# Nanobody substitutions at the interface with an FHA domain protein

The target is an FHA domain protein from Butyrivibrio crossotus.

Target sequence: MDSESLNKRGYIEGIRGVYAGYIIELEQGEQLIIGSSGSEANLVIRSDNVSSMHCVITCNGIVGSYIVTDFSKEGTYLSDGTRLSYGNPAIVPANTIVYIGDIENAFKVR

Starting nanobody, numbered sequentially: QVQLQESGGGLVQAGGSLRLSCAASGNTSSINSMGWYRQAPGKEREFVASILRNGLIIYADSVKGRFTISRDNAKNTVYLQMNSLKPEDTAVYYCAVSTRLDLPPREDDYYWGQGTQVTVSS

Backbone model:
Amino acid sequence: MDSESLNKRGYIEGIRGVYAGYIIELEQGEQLIIGSSGSEANLVIRSDNVSSMHCVITCNGIVGSYIVTDFSKEGTYLSDGTRLSYGNPAIVPANTIVYIGDIENAFKVR
Amino acid sequence: QVQLQESGGGLVQAGGSLRLSCAASGNTSSINSMGWYRQAPGKEREFVASILRNGLIIYADSVKGRFTISRDNAKNTVYLQMNSLKPEDTAVYYCAVSTRLDLPPREDDYYWGQGTQVTVSS
């Protein structure tokens, strides 16, 4: 049994797309790699608007924040309208929606 | 080519707990995900939880916080600990094993168990 009360975990909720209604659990230090290729990504979205390795999300050590790094051609966007700079880690607070390529692939970092 | 043996279902009162297990045998080196789906009468089969070879864990929102999936890689066995059970959790639970890494919940390359009934009385 995991000791959830002692460890800060990340939770990423699918809002739209093939993972809508699902919760992805991340441990501290674990990477969620989103992309269209299963050889490069561990969470796969098969779409022409998603790069083979599109972005990486990790838990920040501070509760309720995440690090999101874009590696895409199509863009990784935040709910405030920001398009993330390629290759530059961005600190993203809890409850921000992250769009993968377009509005049809959306996740909320919880 | 992959054989699945499920166990752990049964009848339980609301608020109770059950633990399901599913052991895979045969060509297990090709397994990339192991998990659980469920089907209530008159409804489509729905995703419950899955764990990927790389350790990533995914839950349906309706069970997160109540259900815990885990895996014993040496035994090629996946477990679903179900706590705080509700009558709406009543369903046949199916072990699902996929040779694909990707996790669209509706991906059709799954090997399926025969199912085990879980009945939660109020």
């Amino acid at each position: 049994m995991d000791s959830e009360s002692l460890n800060k975990r990340g939770y990423i909720e699918g809002i739209r797309g093939v993972y809508a209604g699902y919760i992805i659990e991340l441990e501290q230090g674990e990477q969620l790699i989103i992309g269209s290729s299963g050889s490069e990504a561990n969470l796969v979205i098969r779409s022409d608007n998603v790069s083979s390795m599109h972005c990486v999300i990790t838990c920040n050590g501070i509760v309720g924040s995440y690090i999101v790094t874009d590696f895409s051609k199509e863009g990784t966007y935040l709910s405030d309208g920001t398009r993330l700079s390629y290759g530059n880690p961005a600190i993203v607070p809890a409850n921000t929606i992250v769009y993968i390529g377009d509005i049809e692939n959306a996740f909320k970092v919880r | 080519q992959v054989q699945l043996q499920e166990s752990g279902g049964g009848l339980v009162q609301a608020g109770g707990s059950l633990r399901l297990s599913c052991a895979a045998s045969g060509n297990t080196s090709s397994i990339n995900s192991m998990g659980w789906y469920r089907q209530a009468p008159g409804k489509e089969r729905e995703f419950v939880a899955s764990i990927l070879r790389n350790g990533l864990i995914i839950y349906a929102d309706s069970v997160k916080g109540r259900f815990t999936i885990s895996r014993d890689n040496a035994k090629n066995t996946v477990y679903l600990q179900m706590n705080s059970l509700k009558p709406e959790d009543t369903a046949v639970y199916y072990c699902a094993v996929s040779t694909r890494l990707d996790l669209p919940p509706r991906e059709d390359d799954y090997y399926w168990g025969q199912g085990t009934q879980v009945t939660v009385s109020s």

Every structure and binding outcome here is computed, and none has been measured.

## CDR2 and the target strand around I24

The mutant G55Y/Y59E shows a large predicted loss of binding. In the starting nanobody, CDR2 residue G55 only grazes target E30, while Y59 forms a backbone-to-backbone hydrogen bond with target I23. The mutant has no reliable pose. Tyrosine may crowd a turn that suits glycine, or glutamate may be repelled by target E25, but the two effects cannot be separated. The starting design remains the parent sequence.

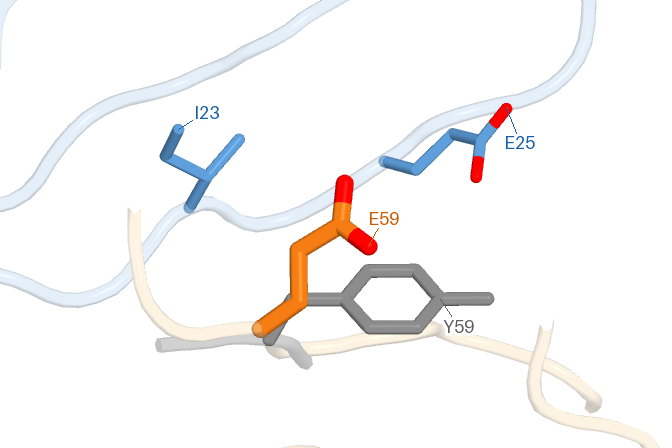
Y59E beside target I23 and E25, with the old side chain in gray, the new one in orange and target residues in blue. The close-ups each come from a single predicted structure, whose polar contacts are dashed; the text follows the consensus of the predictions, so the two can differ.

I58T/P104S is predicted to bind far worse and is dropped. Binder I58 in CDR2 lies against target Y22 and I24, and P104 in CDR3 just brushes target Y19. Threonine puts a hydroxyl on a hydrophobic patch, and serine loosens the loop. Either could explain why the complex can no longer be modelled with confidence.

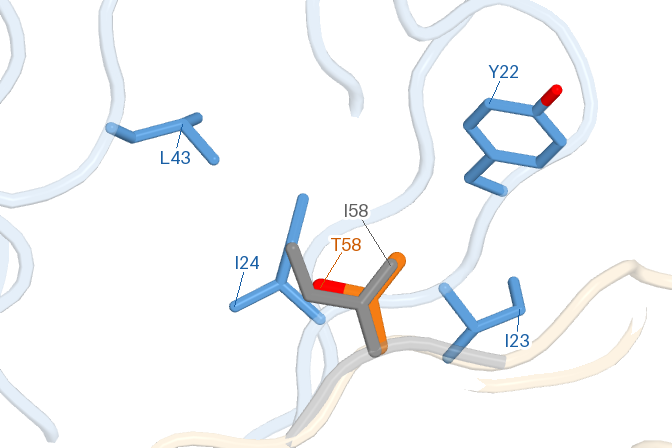
I58T, laid onto the parent pose, with target Y22, I23, I24 and L43.

With L56A/P104E, predicted binding is sharply reduced, and the parent sequence stays. Binder L56 in CDR2 nestles among target I24, L32 and N42. Alanine is probably too short to fill that space, although the glutamate near target Y19 may also contribute. The mutant's placement is too uncertain to show new contacts.

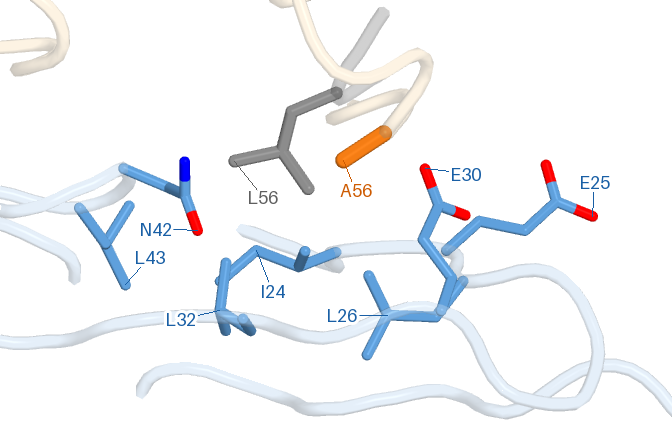
L56A among target I24, L32, N42 and L43.

## CDR3 near V44 and Y19, and CDR2 near L32

D102L alone brings a large predicted loss and is not kept. In CDR3, binder D102 rests on target V44 and forms a salt bridge with target R46. Leucine could in principle pack on the valine, but it cannot pair with the arginine, and no dependable pose emerges. This suggests that hydrophobic bulk does not replace what aspartate supplies here.

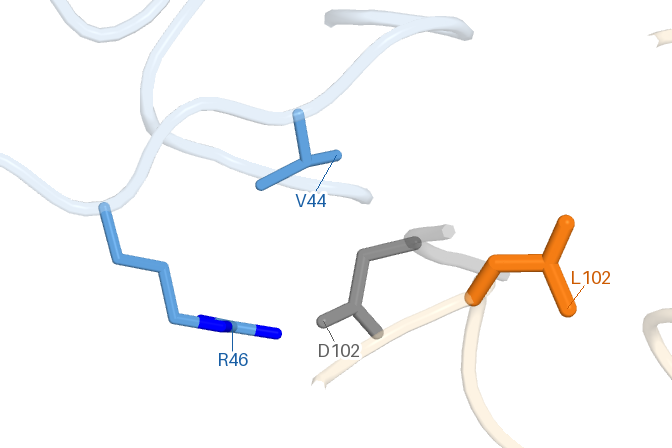
D102L, laid onto the parent pose, with target V44 and R46.

The single substitution L56R is also predicted to bind far worse, so leucine stays. Its contacts with target I24, L32 and N42 give way to an unresolved binding mode. A long, charged side chain is probably a poor match for this compact, largely nonpolar site.

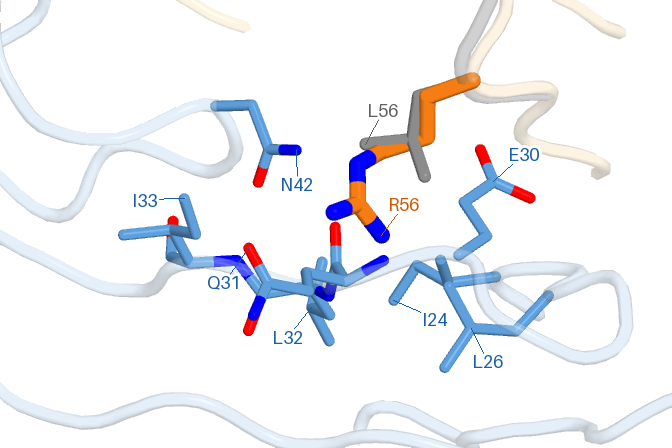
L56R, laid onto the parent pose, with target I24, L26, L32 and N42.

For D102P/L103I, predicted binding falls steeply, and neither substitution is retained. Proline removes the charge that pairs with target R46 and restricts the CDR3 backbone. Isoleucine moves the side-chain branch closer to the backbone at a position where binder L103 leans on target Y19. Without a trustworthy pose, the loss cannot be assigned to either one.

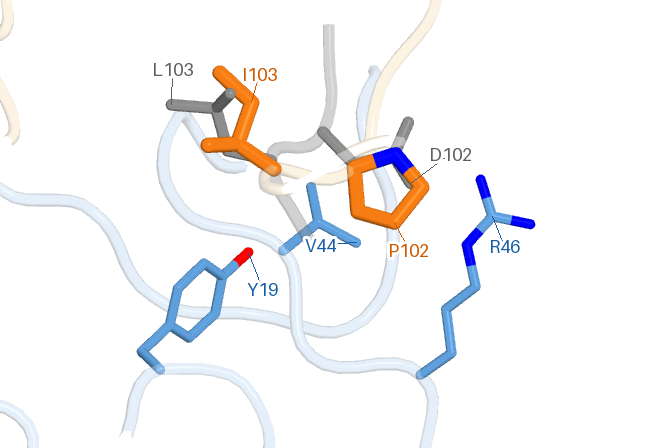
D102P/L103I with target Y19, V44 and R46.

L103Y leaves predicted binding essentially unchanged. Like leucine, the binder's new tyrosine packs against target Y19, and it adds a hydrogen bond to that residue involving the backbone. The position accommodates a ring in this setting, but the extra bond brings no evident benefit. The parent sequence keeps L103.

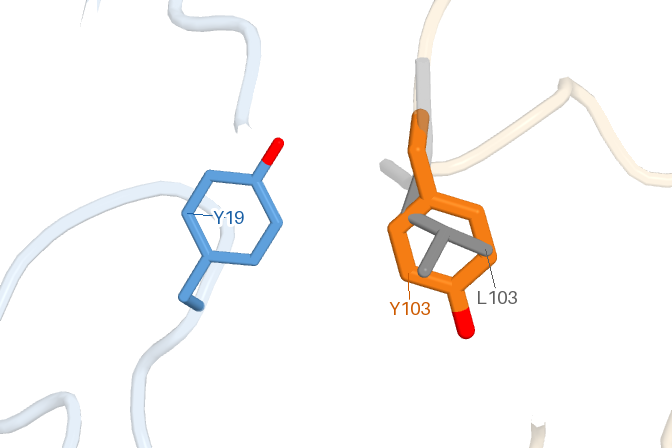
L103Y beside target Y19.

L56S/D102N gives a large predicted loss and is set aside. Serine withdraws the binder's hydrophobic bulk from target I24 and L32, while asparagine keeps roughly the shape of aspartate but lacks its charge opposite target R46. No convincing pose is found, and with both sites altered, this mutant cannot establish whether the charge matters.

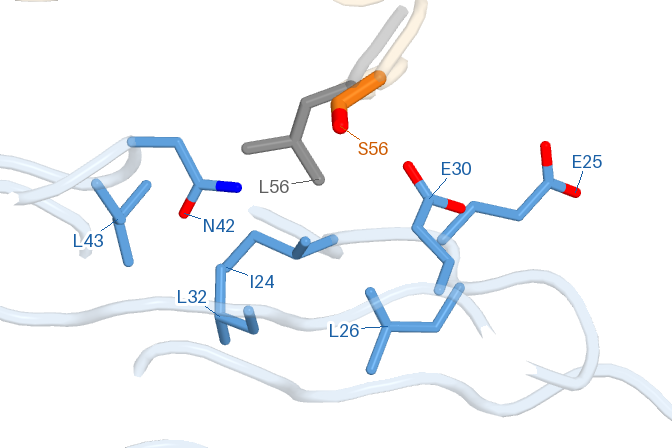
L56S, laid onto the parent pose, with target I24, L32, N42 and L43.

## CDR3 near Y22, and positions 56 and 102

With P105A, predicted binding is improved. Binder P105 in CDR3 makes only glancing contact with target Y22, and alanine has no consistent target contact, so its own interactions do not explain the gain. Removing the proline ring may let the loop settle differently. In the new model, binder L103 reaches target Y22 as well as Y19, and L56 lies on target I24, L32 and L43. Binder D102 still touches target V44, but its salt bridge to R46 is no longer seen. P105A is carried into the parent sequence.

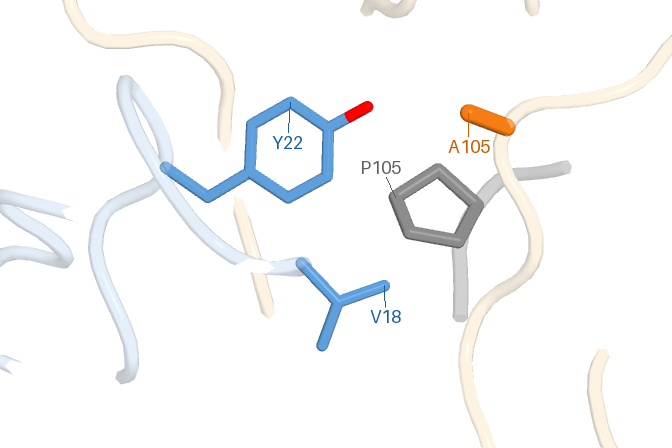
P105A with target V18 and Y22.

Against this new parent, L56Y/L103Y is predicted to bind much worse and is discarded. Rings replace the binder leucines that cover target I24, L32 and L43 on one side and Y19 and Y22 on the other, and the pose becomes unreliable. Because L103Y was tolerated earlier, crowding at position 56 is a reasonable suspicion. The parent has since changed, however, so L103Y may share the cost.

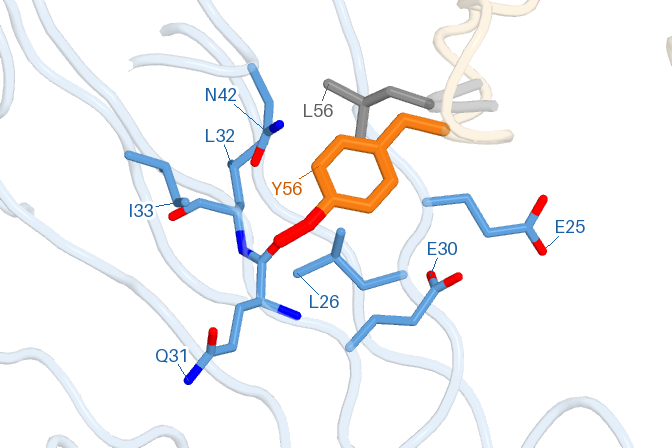
L56Y with target L26, E30, L32 and N42.

D102M produces a large predicted loss, so aspartate is retained. In this parent, binder D102 simply packs on target V44, yet flexible, nonpolar methionine yields no credible pose. A lost salt bridge therefore cannot be the whole explanation at this position. The short, polar aspartate may help shape CDR3 or suit a partly exposed site, which would also account for the leucine result.

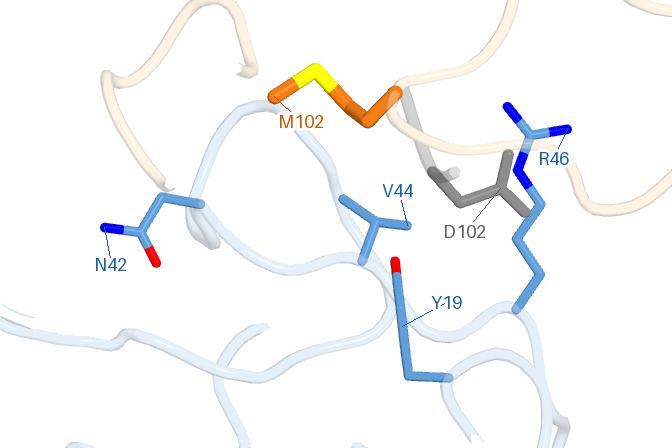
D102M, laid onto the parent pose, with target Y19, N42, V44 and R46.

Predicted binding is greatly reduced for L56F/D102E, and the parent sequence is unchanged. Both substitutions preserve chemical character while adding size: phenylalanine replaces the leucine on target I24, L32 and L43, and glutamate lengthens the acid beside target V44. The mutant cannot be placed with confidence. At least one of these sites appears sensitive to shape, though the pair does not reveal which.

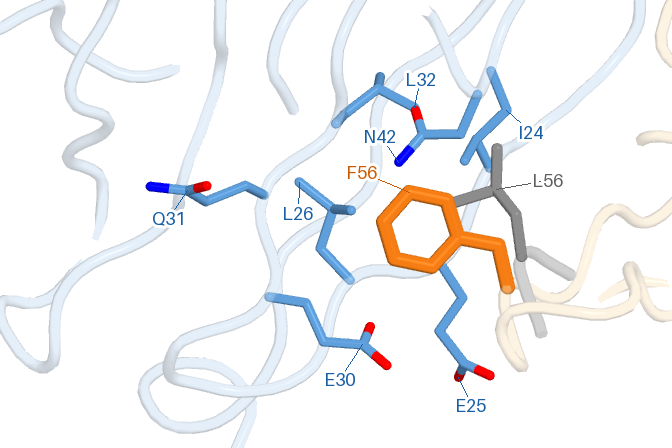
L56F with target I24, L26, L32 and N42.

## The loops around N42, R46 and Y19

N54S/R100Y gives a predicted gain. In CDR2, binder N54 packs on target N42 and hydrogen-bonds to its backbone, whereas serine makes only light contact. In CDR3, binder R100 sits close to the like-charged target R46, and tyrosine removes that positive charge while scarcely touching R46. Elsewhere, binder L56 picks up target N42 and D102 leaves target V44. Relief of repulsion is a plausible reason for the gain, but neither substitution is tested alone. Both enter the parent sequence.

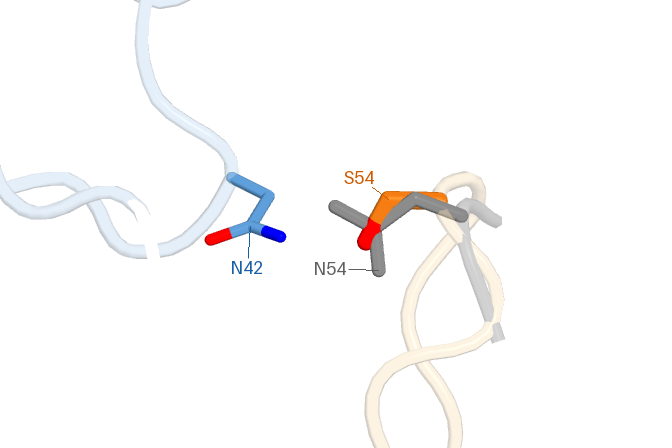
N54S beside target N42.

When L103Y is made in this parent, predicted binding is reduced. Tyrosine again packs on target Y19 and hydrogen-bonds to it, and it adds a backbone-to-backbone bond with target V44, but it gives up leucine's contact with Y22. The rest of the binder adjusts, with new contacts from L56 to target E30, D61 to target G21 and L101 to target G38. Meanwhile, binder L56 loses target N42 and L43, and Y59 loses its packing on target E25. The added hydrogen bonds apparently do not repay the lost packing, and the effect of this ring seems to depend on the surrounding sequence. L103 is kept.

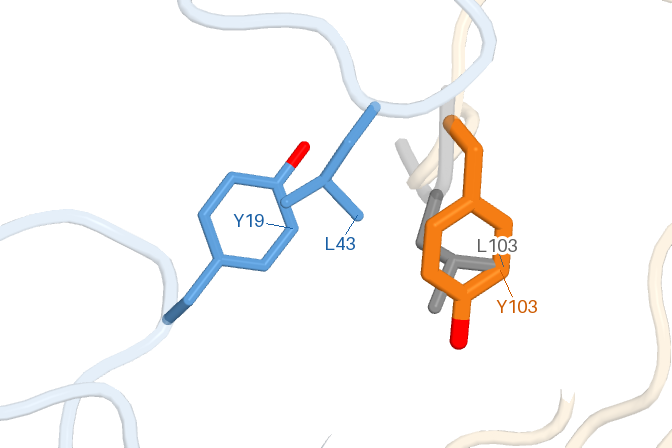
L103Y with target Y19 and L43, with the old binder laid onto the new pose.

## CDR2 along E25, E27 and N42

The I57K mutant is predicted to bind better. Binder I57 in CDR2 forms a backbone-to-backbone hydrogen bond with target E25. Lysine preserves that bond and adds a salt bridge with target E27. Binder S54 also settles against target N42 and D102 against target V18, while L56 loses contact with target I24. The gain probably comes from matching an acidic patch without disturbing the backbone pairing. I57K joins the parent sequence.

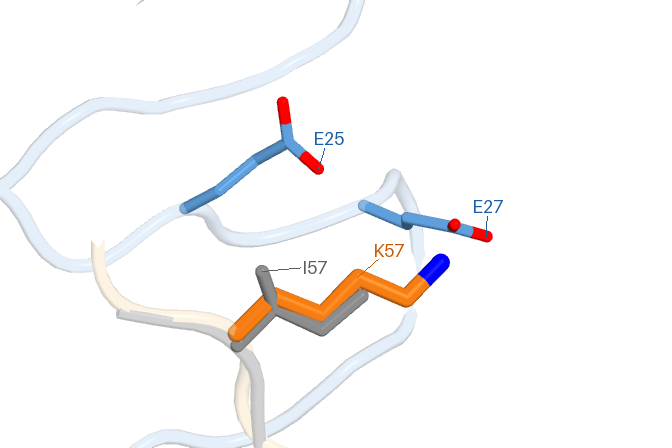
I57K with target E25 and E27.

Y59M/L103Y shows a large predicted loss and is not carried forward. Binder M59 keeps the backbone bond to target I23 and the packing on E25, and adds packing on I23. Binder Y103 covers target Y19 and Y22 and hydrogen-bonds to Y19, while P104 gains contact with Y22. The losses lie elsewhere: binder I58 leaves target I24, L101 leaves V44, and D102 leaves V18. The substituted residues look well accommodated, so the cost may lie in a poorer overall fit. The contacts do not clearly explain its size, and Y59M is not tested alone.

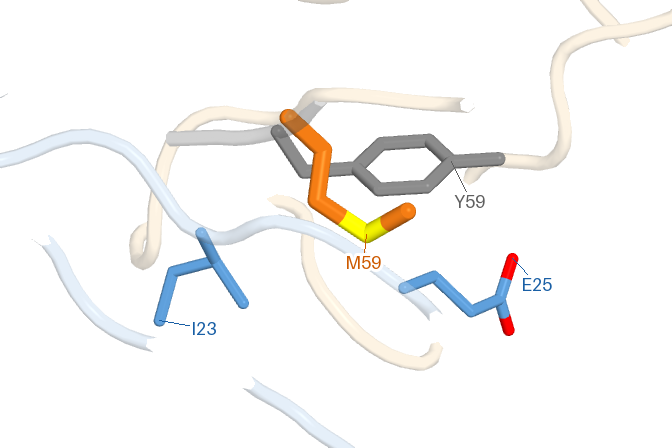
Y59M with target I23 and E25.

L52S is predicted to bind worse, and leucine is retained. Binder L52 in CDR2 only skims target N42 and L43, and serine makes no steady contact. Binder S54 loses target N42, L56 loses target L43, and L101 loses target V44. New contacts appear from binder L56 to target I24, D61 to target G21 and P104 to target Y19, but they evidently do not compensate. L52 may support neighbouring residues more than its own light contact suggests.

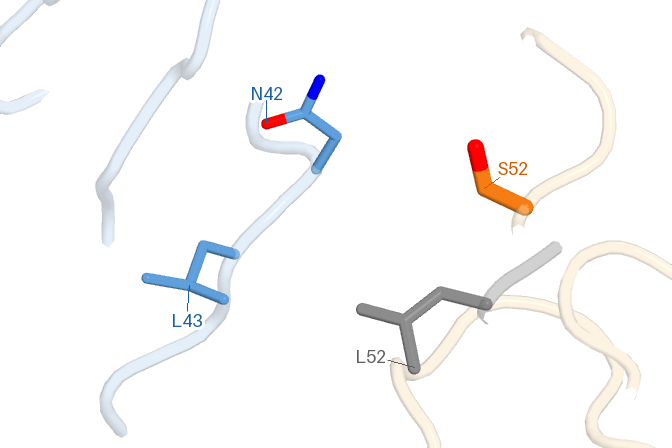
L52S with target N42 and L43.

## The resulting complex

The best design carries N54S/I57K/R100Y/P105A. It is predicted to bind far better than the starting nanobody, and its interface is modelled with confidence.

Best sequence: QVQLQESGGGLVQAGGSLRLSCAASGNTSSINSMGWYRQAPGKEREFVASILRSGLKIYADSVKGRFTISRDNAKNTVYLQMNSLKPEDTAVYYCAVSTYLDLPAREDDYYWGQGTQVTVSS

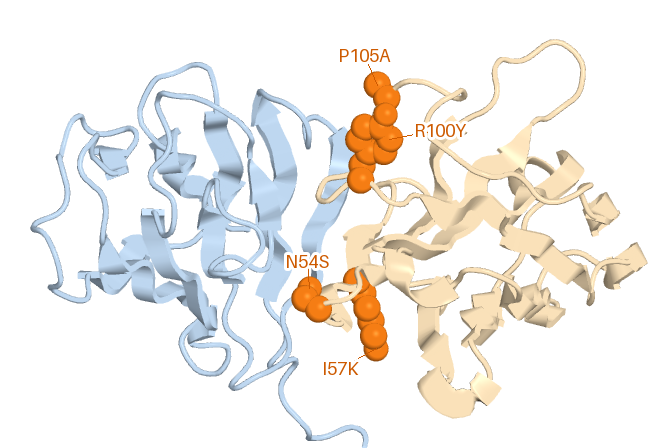
The whole final complex, with the target in pale blue, the binder in pale orange and the side chains that differ from the start as orange spheres.

## What this target wants from a binder

The predictions favor a CDR2 that pairs with the target strand, with the backbones of binder positions 57 and 59 bonded to target E25 and I23. Lysine at 57 adds a salt bridge to target E27. Compact hydrophobic side chains surround this pairing: binder L56 on target L32, N42 and L43, and I58 on target Y22 and I24. Binder Y59 packs on target E25, and leucine is preferred to serine at 52. The framework contributes too, although it is not varied here. Binder F47 lies on target Y22, K64 on target Y11 and I23, and D61 packs on target I23 and pairs with R110.

In CDR3, the models favor L101 on target V44, a short aspartate at 102 beside target V18, and leucine at 103 across target Y19 and Y22. Alanine is preferred to proline at 105. An uncharged tyrosine at 100, near target R46, is favored together with serine at 54.

The predictions argue against arginine at 56, leucine or methionine at 102, and tyrosine at 103, which is neutral at best. Smaller or aromatic residues at 56, other replacements at 102, and changes at 55, 58, 59 and 104 also accompany large predicted losses, though only in paired substitutions. Overall, the models favor preserving the hydrophobic packing and backbone pairing while matching charges at their edges.